# Residue replacements in a minibinder against a bacterial HEAT repeat protein

The target was a HEAT repeat domain-containing protein from bacteria.

Target sequence: MSKKTIVSDGQRAASDPLAGQTADARYKSFNMTVDPWSVIATLDYGDDRTMVSTIERMILDADPSQHPGFEEKLLKCAADEACTEAGYGFICRLLALIASPKSVAALKKNLTSDNENIAFLTRMAIEQVPGEEATAALRAAAGALKGREAEGCAGAVAARTRAQ

Starting binder sequence: GRRSLGRRLKEAPAAIQGKLLAVFEAVSRGEFKDLSDLQYAAAEVSRSISDPEERKVFFYLIFGVIDENKEDVLSRSADDLRASLPRIAA

The two are predicted to dock like this:
């Protein structure tokens, strides 16, 4: 028999068996077979985002008191060595909405990543975090980097000090 | 508390919409040579937004549109890019 039955039983209903259901009901049906948090590490550009969009919806609809828990889960995904660049970008986009200085501490080493896209994505998230920890991390990165991303970090610092 | 982020995203201020559209129109005019140019330009526009909550919304929406269309974003029309906004906010 096929070794490819891991996630596929719901998908063997080739027509969309969830047609006519609310988005919430479709999410719950999906979630019973695949944990969307585990999918982030395998995300690639161009992939169907239906599974990971449930994470977006959970965070966007959540009471803000739930944000620290979601932040912790996102940071665990970001620390996974298997995390793809697309997965990391997805995480950073959400962290830009909900992150605290905890994310700065966890991610600041990536501001100077040799992978320019990782450095950019990390700045995208950290730049949105209020407070001096984020400003200090961006300033340090501006001094350590060269080129466009150094200018990006310096620009973030300038904008933050101008907003005071 | 506060309203959910999803509610605030759907109610995005007109000034953010104008900045989003300006970026999308620049894409349509072919102003960016590669994805990196677009991403850096979008980040610079976000810095022009003084209110931190509006800036977060702008970041989320513009990079969501870019990420969703990443394989061919530079060949998309401004109308196609604008149409992506409701999906991302929903």
């Amino acid at each position: 028999m096929s070794k490819k039955t891991i996630v596929s039983d719901g998908q063997r209903a080739a027509s969309d068996p969830l047609a006519g259901q609310t988005a919430d009901a479709r999410y719950k049906s999906f979630n019973m077979t695949v944990d969307p948090w585990s999918v982030i590490a395998t995300l690639d550009y161009g992939d169907d985002r239906t599974m990971v969009s449930t994470i977006e919806r959970m965070i966007l609809d959540a009471d803000p008191s739930q944000h620290p828990g979601f932040e912790e889960k996102l940071l665990k995904c970001a620390a996974d060595e298997a995390c793809t660049e697309a997965g990391y970008g997805f995480i950073c986009r959400l962290l830009a909405l909900i992150a605290s200085p905890k994310s700065v501490a966890a991610l600041k080493k990536n501001l100077t990543s040799d992978n320019e896209n990782i450095a950019f994505l990390t700045r995208m998230a950290i730049e949105q975090v209020p407070g001096e920890e984020a400003t200090a991390a961006l300033r340090a990165a501006a001094g350590a980097l060269k080129g466009r991303e150094a200018e990006g970090c310096a620009g973030a610092v300038a904008a933050r000090t101008r907003a005071q | 508390g506060r309203r959910s982020l999803g509610r605030r995203l759907k109610e995005a201020p007109a000034a953010i919409q104008g900045k989003l559209l300006a970026v999308f129109e620049a894409v349509s005019r072919g102003e960016f040579k590669d994805l990196s140019d677009l991403q850096y330009a979008a980040a610079e526009v976000s810095r022009s937004i003084s209110d931190p909550e509006e800036r977060k919304v702008f970041f989320y929406l513009i990079f969501g549109v870019i990420d969703e269309n990443k394989e061919d974003v530079l060949s998309r029309s401004a109308d196609d890019l604008r149409a992506s906004l409701p999906r991302i906010a929903a």

All structures and outcomes here were computed predictions of the interface, not laboratory measurements.

## 1. Y40W+R47M

Binder Tyr40, in helix 3, packed against target Phe120 and Arg148 and hydrogen-bonded to Glu149. Binder Arg47, in the same helix, formed a salt bridge with target Glu127, bonded to the Gly152 backbone and lay against Gly155, Ala156 and Ala159, close to the like-charged Arg123.

Predicted binding strength for Y40W+R47M was lower than for the parent sequence, here the starting binder. Trp40 kept the packing but not the hydrogen bond, while Met47 only rested on target Glu127 and Ala156. Lost polar contacts at either position may have contributed.

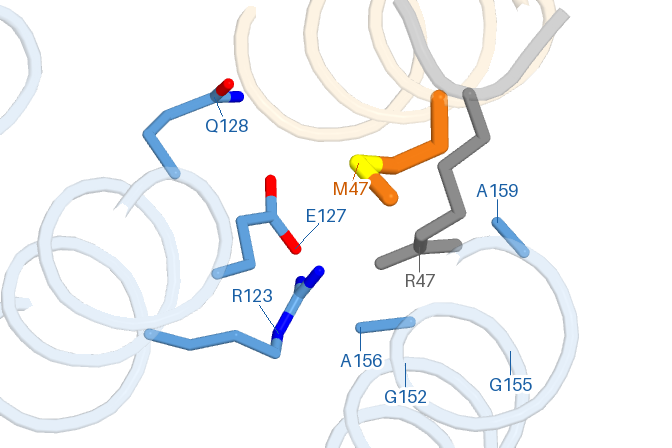
R47M near target Arg123, Glu127 and Ala156, with the old side chain gray, the new one orange and target residues blue. Throughout, dashed lines are the polar contacts of just the one model drawn; the text goes by what most predictions agree on, which may be fewer bonds.

## 2. F59Y+F63L

In binder helix 4, Phe59 touched target Met124, and Phe63 touched both Phe120 and Met124.

With F59Y+F63L on the binder, computed affinity matched that of the parent sequence, which was retained. Tyr59 added hydrogen bonds to target Glu127 and Gln128, while Leu63 kept Met124 and exchanged Phe120 for Arg93. Gains and losses may have cancelled.

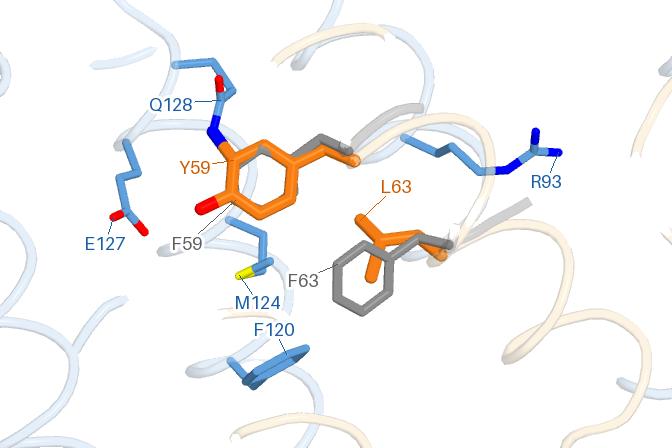
F59Y and F63L with target Arg93, Phe120, Met124, Glu127 and Gln128.

## 3. L5I+Y40F

Binder Leu5, in the N-terminal loop, lay against target Leu60, His67 and Leu97 and shared a backbone hydrogen bond with Leu60. Binder Tyr40 contacted target Phe120, Arg148 and Glu149.

Next to the parent sequence, L5I+Y40F was predicted to bind equally well and was not adopted. Ile5 reproduced the leucine's contacts. Phe40 packed on target Arg148 and Glu151 with no bond to Glu149, suggesting that the tyrosine hydroxyl was dispensable.

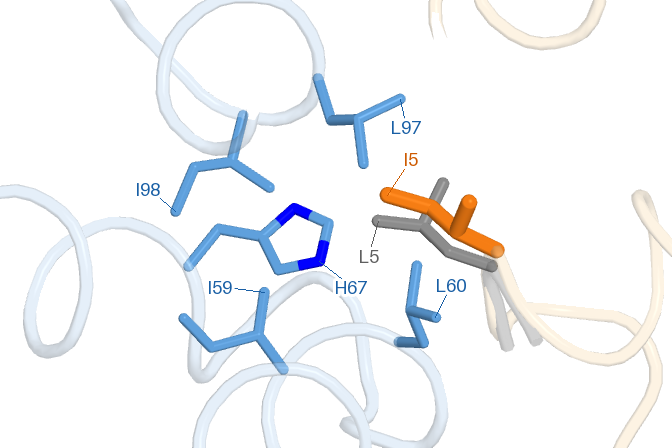
L5I beside target Leu60, His67 and Leu97.

## 4. R2L+S36G+F63E

Binder Arg2, in the N-terminal loop, grazed target Pro64, and binder Ser36, in helix 3, grazed Arg148. Binder Phe63 sat on target Phe120 and Met124.

Introduced into the parent sequence, R2L+S36G+F63E produced a large loss in predicted binding. The binder shifted, and its Leu5 left target Leu60 and His67. Leu2 had no lasting contact, Gly36 remained marginal, and Glu63 packed only on target Arg93. A charge was probably ill suited to the nonpolar patch, though glycine could also have weakened helix 3.

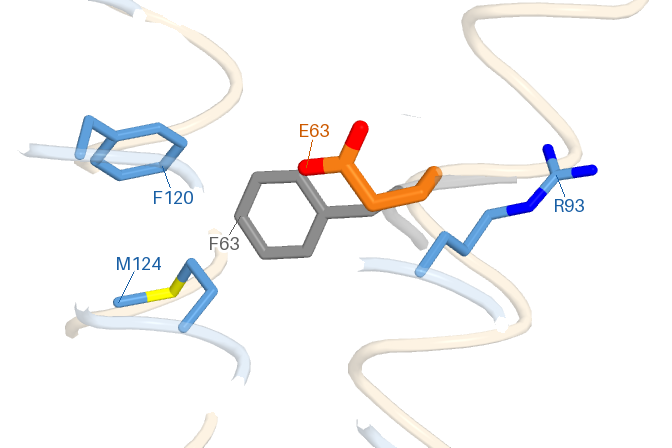
F63E with target Arg93, Phe120 and Met124.

## 5. D37Y+R55E

Binder Asp37, in helix 3, formed a salt bridge with target Arg148. Binder Arg55, in helix 4, only brushed target Gln128.

The D37Y+R55E design was expected to bind far less strongly than the parent sequence. No reliable bound arrangement emerged, so new contacts could not be read. Removing the salt bridge was one plausible cause; placing an acid near target Glu127 was another.

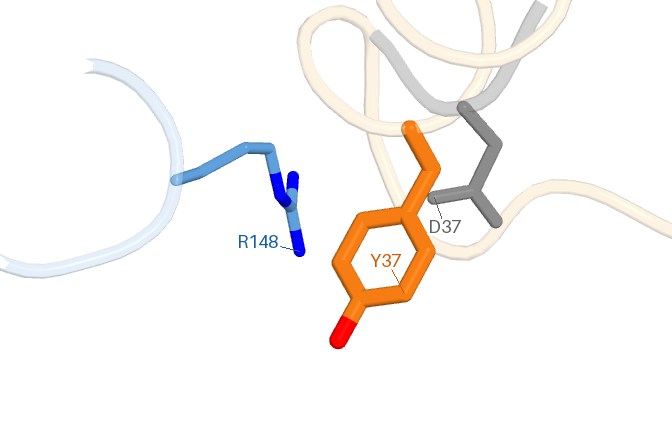
D37Y with target Arg148.

## 6. R47Y+R55W+K70L

Binder Arg47 paired with target Glu127, and binder Arg55 lay at the edge of Gln128. Binder Lys70, in the loop after helix 4, packed against and hydrogen-bonded to target Tyr45.

Modelled binding strength for R47Y+R55W+K70L was far lower than for the parent sequence. Again the binder could not be placed with confidence, leaving no contacts to explain the result. Exchanging three flexible, charged side chains for hydrophobic ones may have been too disruptive.

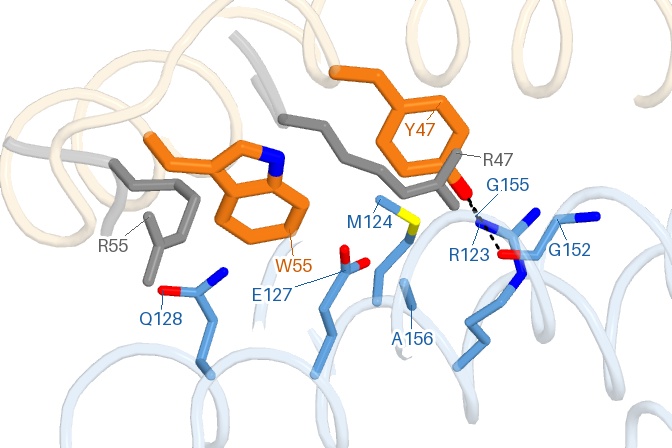
R47Y and R55W near target Arg123, Met124, Glu127 and Gln128.

## 7. R55T+Y60F

Binder Arg55 made little contact with target Gln128. Binder Tyr60, in helix 4, packed among target Leu60, Arg93, Leu94 and Leu97 and hydrogen-bonded to Glu56 and Arg93.

With R55T+Y60F, predicted affinity was level with the parent sequence, which stayed in place. Thr55 was equally peripheral. Phe60 packed on target Glu56, Leu60, Arg93 and Leu97, with a backbone hydrogen bond to Arg93. The ring apparently mattered more than the hydroxyl in this leucine-rich site.

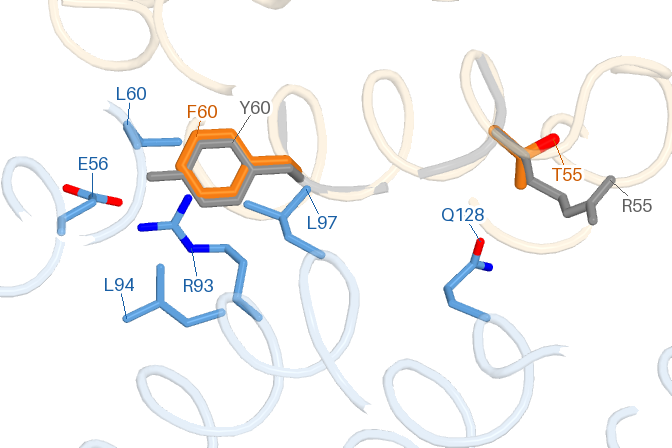
Y60F and R55T with target Glu56, Leu60, Arg93, Leu94, Leu97 and Gln128.

## 8. R2Q+A89N

Binder Arg2 skimmed target Pro64, and binder Ala89, in the C-terminal loop, had no persistent target contact.

Compared with the parent sequence, R2Q+A89N bound equally well in the prediction and was set aside. Neither new residue engaged the target steadily, which probably explained the tolerance. Elsewhere, binder Lys70 gained a salt bridge with target Glu85, without evident benefit.

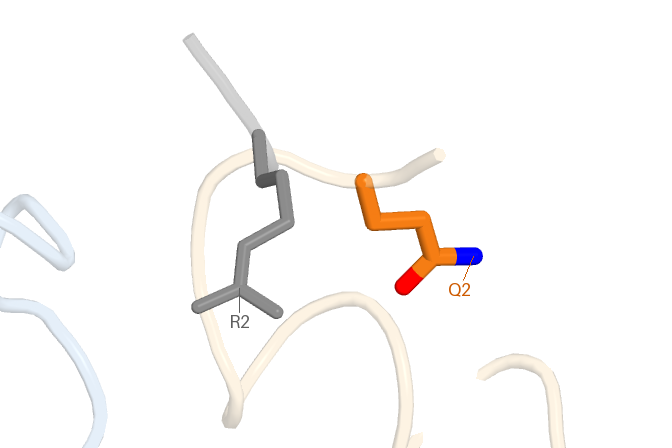
R2Q, with the old binder overlaid on the new pose and no target residue near enough to draw.

## 9. S36N

Binder Ser36 made only glancing contact with target Arg148.

Introduced alone, S36N produced no net change in computed binding, and the parent sequence was kept. Asn36 approached target Glu116, Asn117 and Arg148, but apparently too loosely to matter.

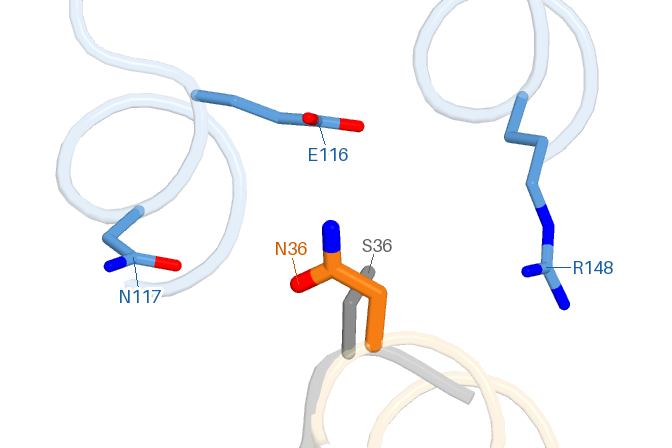
S36N with target Glu116, Asn117 and Arg148.

## 10. L5Y+R47M+R55T

Binder Leu5 lay on target Leu60, His67 and Leu97, binder Arg47 paired with Glu127, and binder Arg55 grazed Gln128.

The L5Y+R47M+R55T design was predicted to bind less strongly than the parent sequence. Tyr5 bonded to the backbone of target Leu97 but stopped packing on Leu60. Met47 only brushed target Arg162, and Thr55 stayed marginal. Both designs with Met47 had fared worse, casting suspicion on it, although neither tested it alone.

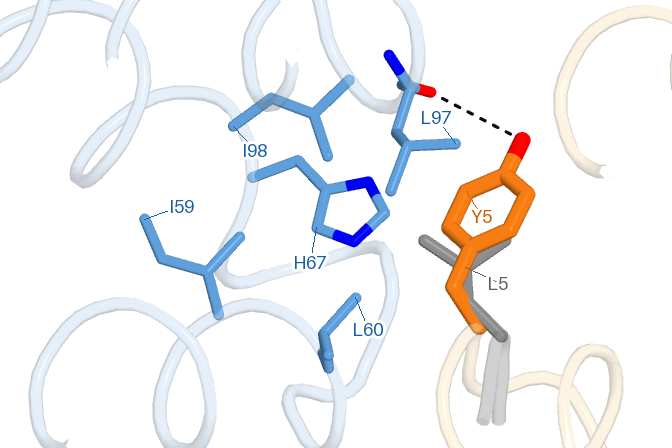
L5Y beside target Leu60, His67 and Leu97.

## 11. D37R+G64V

Binder Asp37 paired with target Arg148, while binder Gly64, in helix 4, lightly touched target Arg93.

Modelled binding strength for D37R+G64V fell far below that of the parent sequence. Arg37 put a positive charge against target Arg148, and Val64 packed on Arg93. The binder moved, and its Tyr40 lost the bond to target Glu149. Charge repulsion was a likely cause, consistent with design 5 also lacking the aspartate, but valine's added bulk could have contributed.

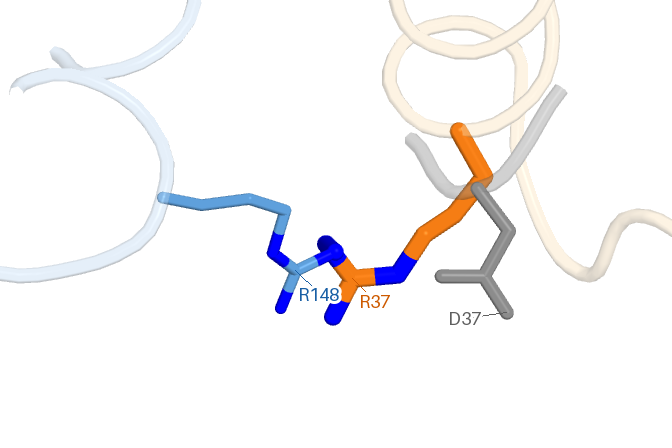
D37R with target Arg148.

## 12. Y40N+F63Q

Binder Tyr40 and Phe63 both packed on target Phe120, with the former also reaching Arg148 and Glu149 and the latter Met124.

With Y40N+F63Q on the binder, predicted affinity decreased relative to the parent sequence. Asn40 hydrogen-bonded to target Arg123, and Gln63 packed on Arg93 and Leu121. Neither touched target Phe120, and binder Ala43 lost it too. Polar amides probably could not replace the rings covering this hydrophobic surface.

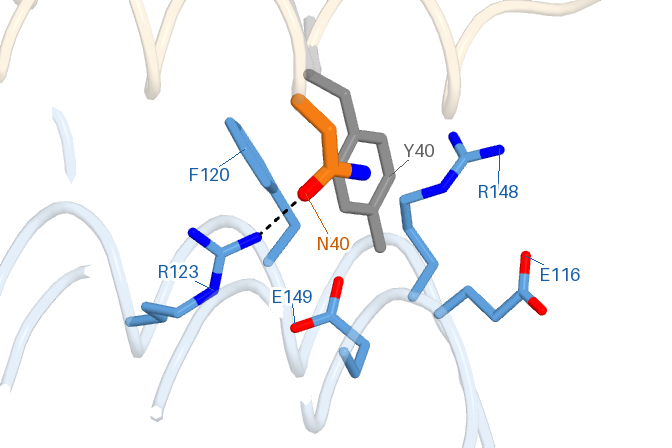
Y40N with target Glu116, Phe120, Arg123, Arg148 and Glu149.

## 13. G6S+D67E+K70Y

Binder Gly6, in the N-terminal loop, shared a backbone hydrogen bond with target Leu60. Binder Asp67, in helix 4, formed a salt bridge with target Arg49, and binder Lys70 contacted Tyr45.

Next to the parent sequence, G6S+D67E+K70Y was predicted to bind better, and it became the new parent. Ser6 kept the backbone bond and added one to target Asp61. Glu67 paired with both target Arg49 and Arg93 and bonded to the Phe90 backbone. Tyr70 packed on target Tyr45 without the former hydrogen bond. Glutamate's longer reach offered an attractive explanation, but the three replacements were not separated.

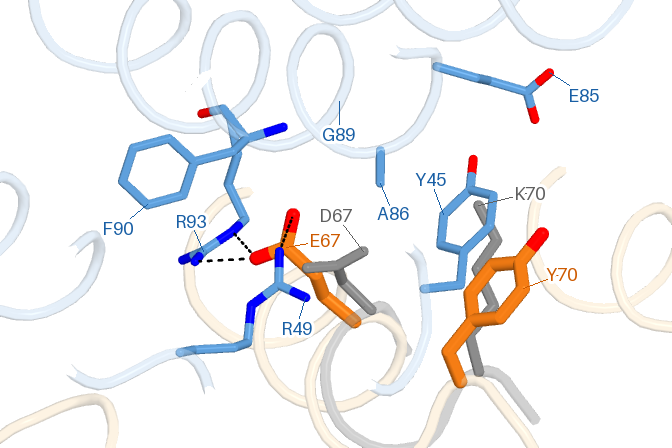
D67E and K70Y with target Tyr45, Arg49, Phe90 and Arg93.

## 14. L5E+F59I

Binder Leu5 still lay on target Leu60, His67 and Leu97. Binder Phe59 now touched target Arg93 and Ala96 as well as Met124.

Introduced into the parent sequence, L5E+F59I produced a gain in computed binding and was carried forward. Glu5 kept the leucine's contacts, Ile59 packed only on target Met124, and binder Tyr60 gained a backbone hydrogen bond to target Arg93. These modest changes did not clearly explain the gain.

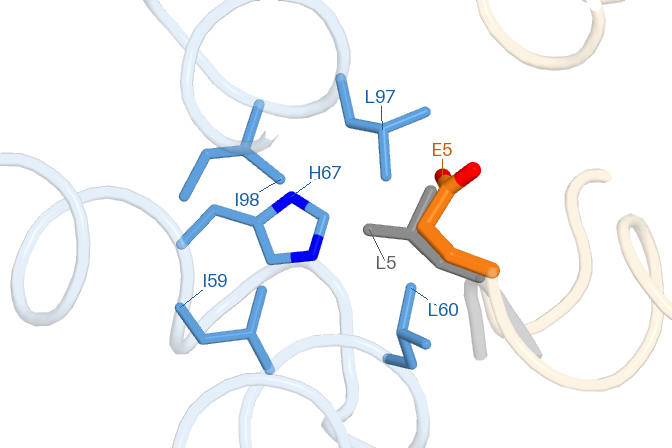
L5E beside target Leu60, His67 and Leu97.

## 15. R47K+F63L

Binder Arg47 retained its salt bridge with target Glu127, and binder Phe63 packed on target Arg93, Phe120 and Met124.

The R47K+F63L design was expected to bind about as strongly as the parent sequence and did not displace it. Lys47 had no stable contact, and Leu63 kept target Arg93 and Met124. The binder shifted, its Glu5 leaving target Leu60 and its Gln39 bonding to Asn117. The Arg47 salt bridge thus seemed nonessential, and leucine again appeared adequate at position 63.

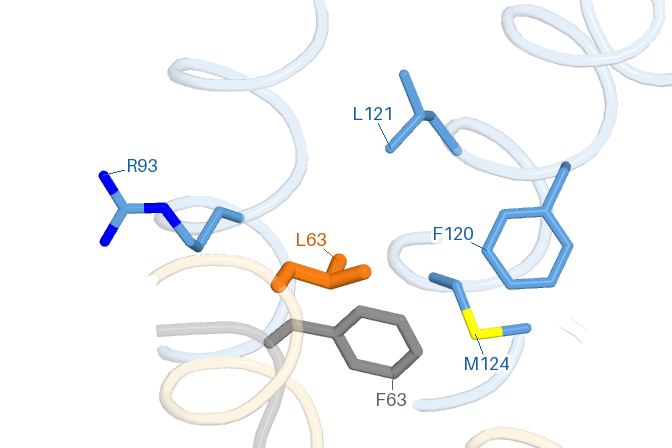
F63L with target Arg93, Phe120, Leu121 and Met124.

## 16. E5A+R47E+Y60F

Binder Glu5 contacted target Leu60, His67 and Leu97, and binder Arg47 paired with Glu127. Binder Tyr60 occupied the target's leucine-rich site, hydrogen-bonding to Glu56 and Arg93.

Predicted binding strength for E5A+R47E+Y60F was level with the parent sequence, which was retained. Ala5 kept only target Leu60, Glu47 sat beside the like-charged Glu127, and Phe60 preserved the ring's packing. A benefit from one replacement could have masked a cost from another.

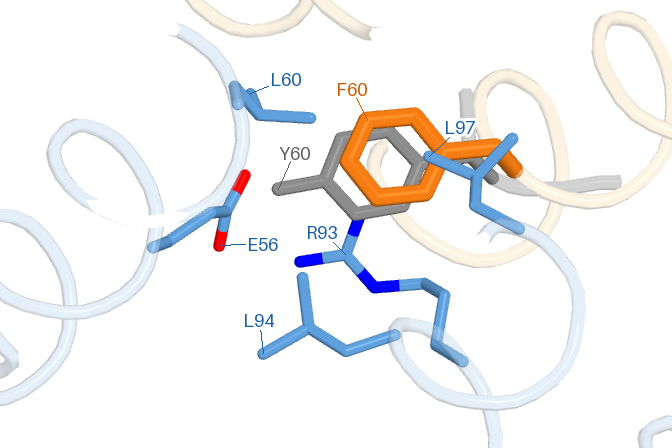
Y60F with target Glu56, Leu60, Arg93, Leu94 and Leu97.

## 17. S36N

In the current parent sequence, binder Ser36 still only skimmed target Arg148.

With S36N on this binder, modelled affinity matched the parent sequence, and serine was kept. As in design 9, Asn36 loosely approached target Glu116, Asn117 and Arg148, suggesting a position at the rim of the interface.

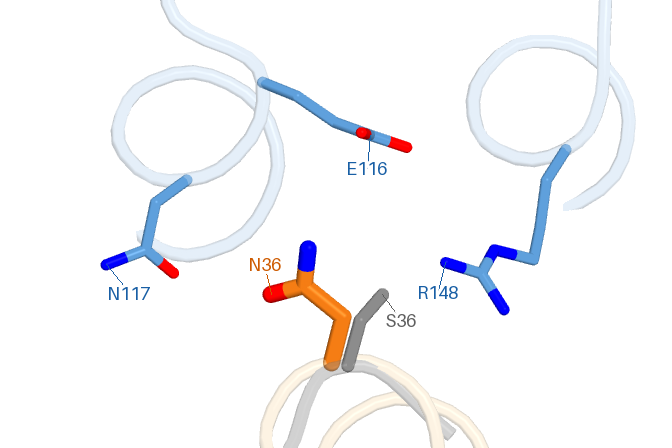
S36N near target Glu116, Asn117 and Arg148.

## 18. Y60F

Binder Tyr60 packed on target Leu60, Arg93, Leu94 and Leu97 and hydrogen-bonded to Glu56 and Arg93.

Next to the parent sequence, Y60F was predicted to bind better and was adopted. Phe60 kept the packing and the backbone bond to target Arg93, and now packed on Glu56. Binder Arg55 and Ile59 settled against target Gln128, while binder Ser4 and Glu5 left Asp61 and Leu60, respectively. The hydroxyl's bonds may not have repaid the cost of burying it. Since Y60F had accompanied level outcomes in designs 7 and 16, its benefit probably depended on the surrounding sequence.

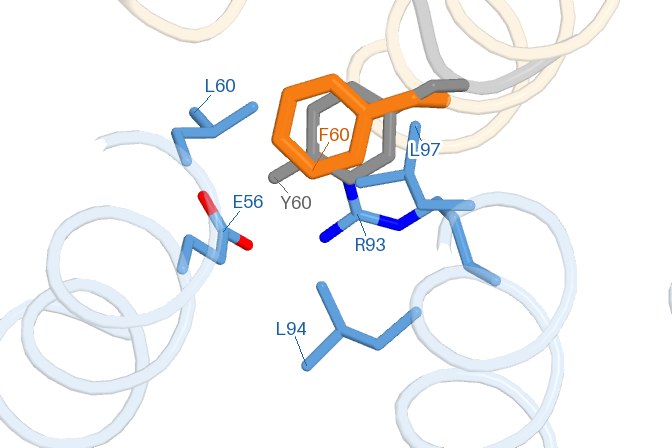
Y60F among target Glu56, Leu60, Arg93, Leu94 and Leu97.

## The final design and what the target favored

The best design carried L5E+G6S+F59I+Y60F+D67E+K70Y. It was predicted to bind far better than the starting binder, with a confidently modelled interface.

Final binder sequence: GRRSESRRLKEAPAAIQGKLLAVFEAVSRGEFKDLSDLQYAAAEVSRSISDPEERKVFIFLIFGVIEENYEDVLSRSADDLRASLPRIAA

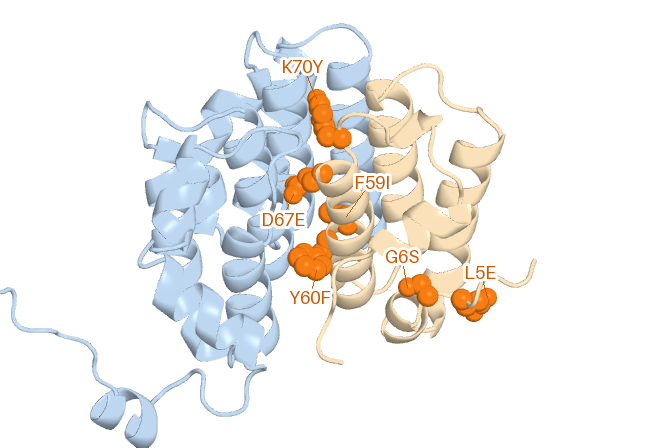
The final complex, with the target pale blue, the binder pale orange and side chains differing from the start as orange spheres.

The predictions favored a hydrophobic center on binder helices 3 and 4. Position 60 suited phenylalanine against target Leu60, Leu94 and Leu97, the only gain traced to a single replacement. Position 63 suited phenylalanine or leucine over target Met124, with isoleucine alongside at 59. Position 40 suited tyrosine or phenylalanine by target Arg148, though the tryptophan design fared worse.

Around this center, they favored acids facing target arginines: binder Asp37 opposite Arg148, and binder Glu67 between Arg49 and Arg93. Binder Tyr70 against target Tyr45 belonged to the same improved design as Glu67. Binder position 47 tolerated arginine, lysine or glutamate, whereas designs with methionine or tyrosine there fared worse. The N-terminal loop made no steady contacts in the final model, and conservative or polar replacements at binder positions 2, 36 and 89 changed little.

The predictions argued most consistently against removing binder Asp37 and against polar or charged side chains at position 63, although those replacements were always tested alongside others.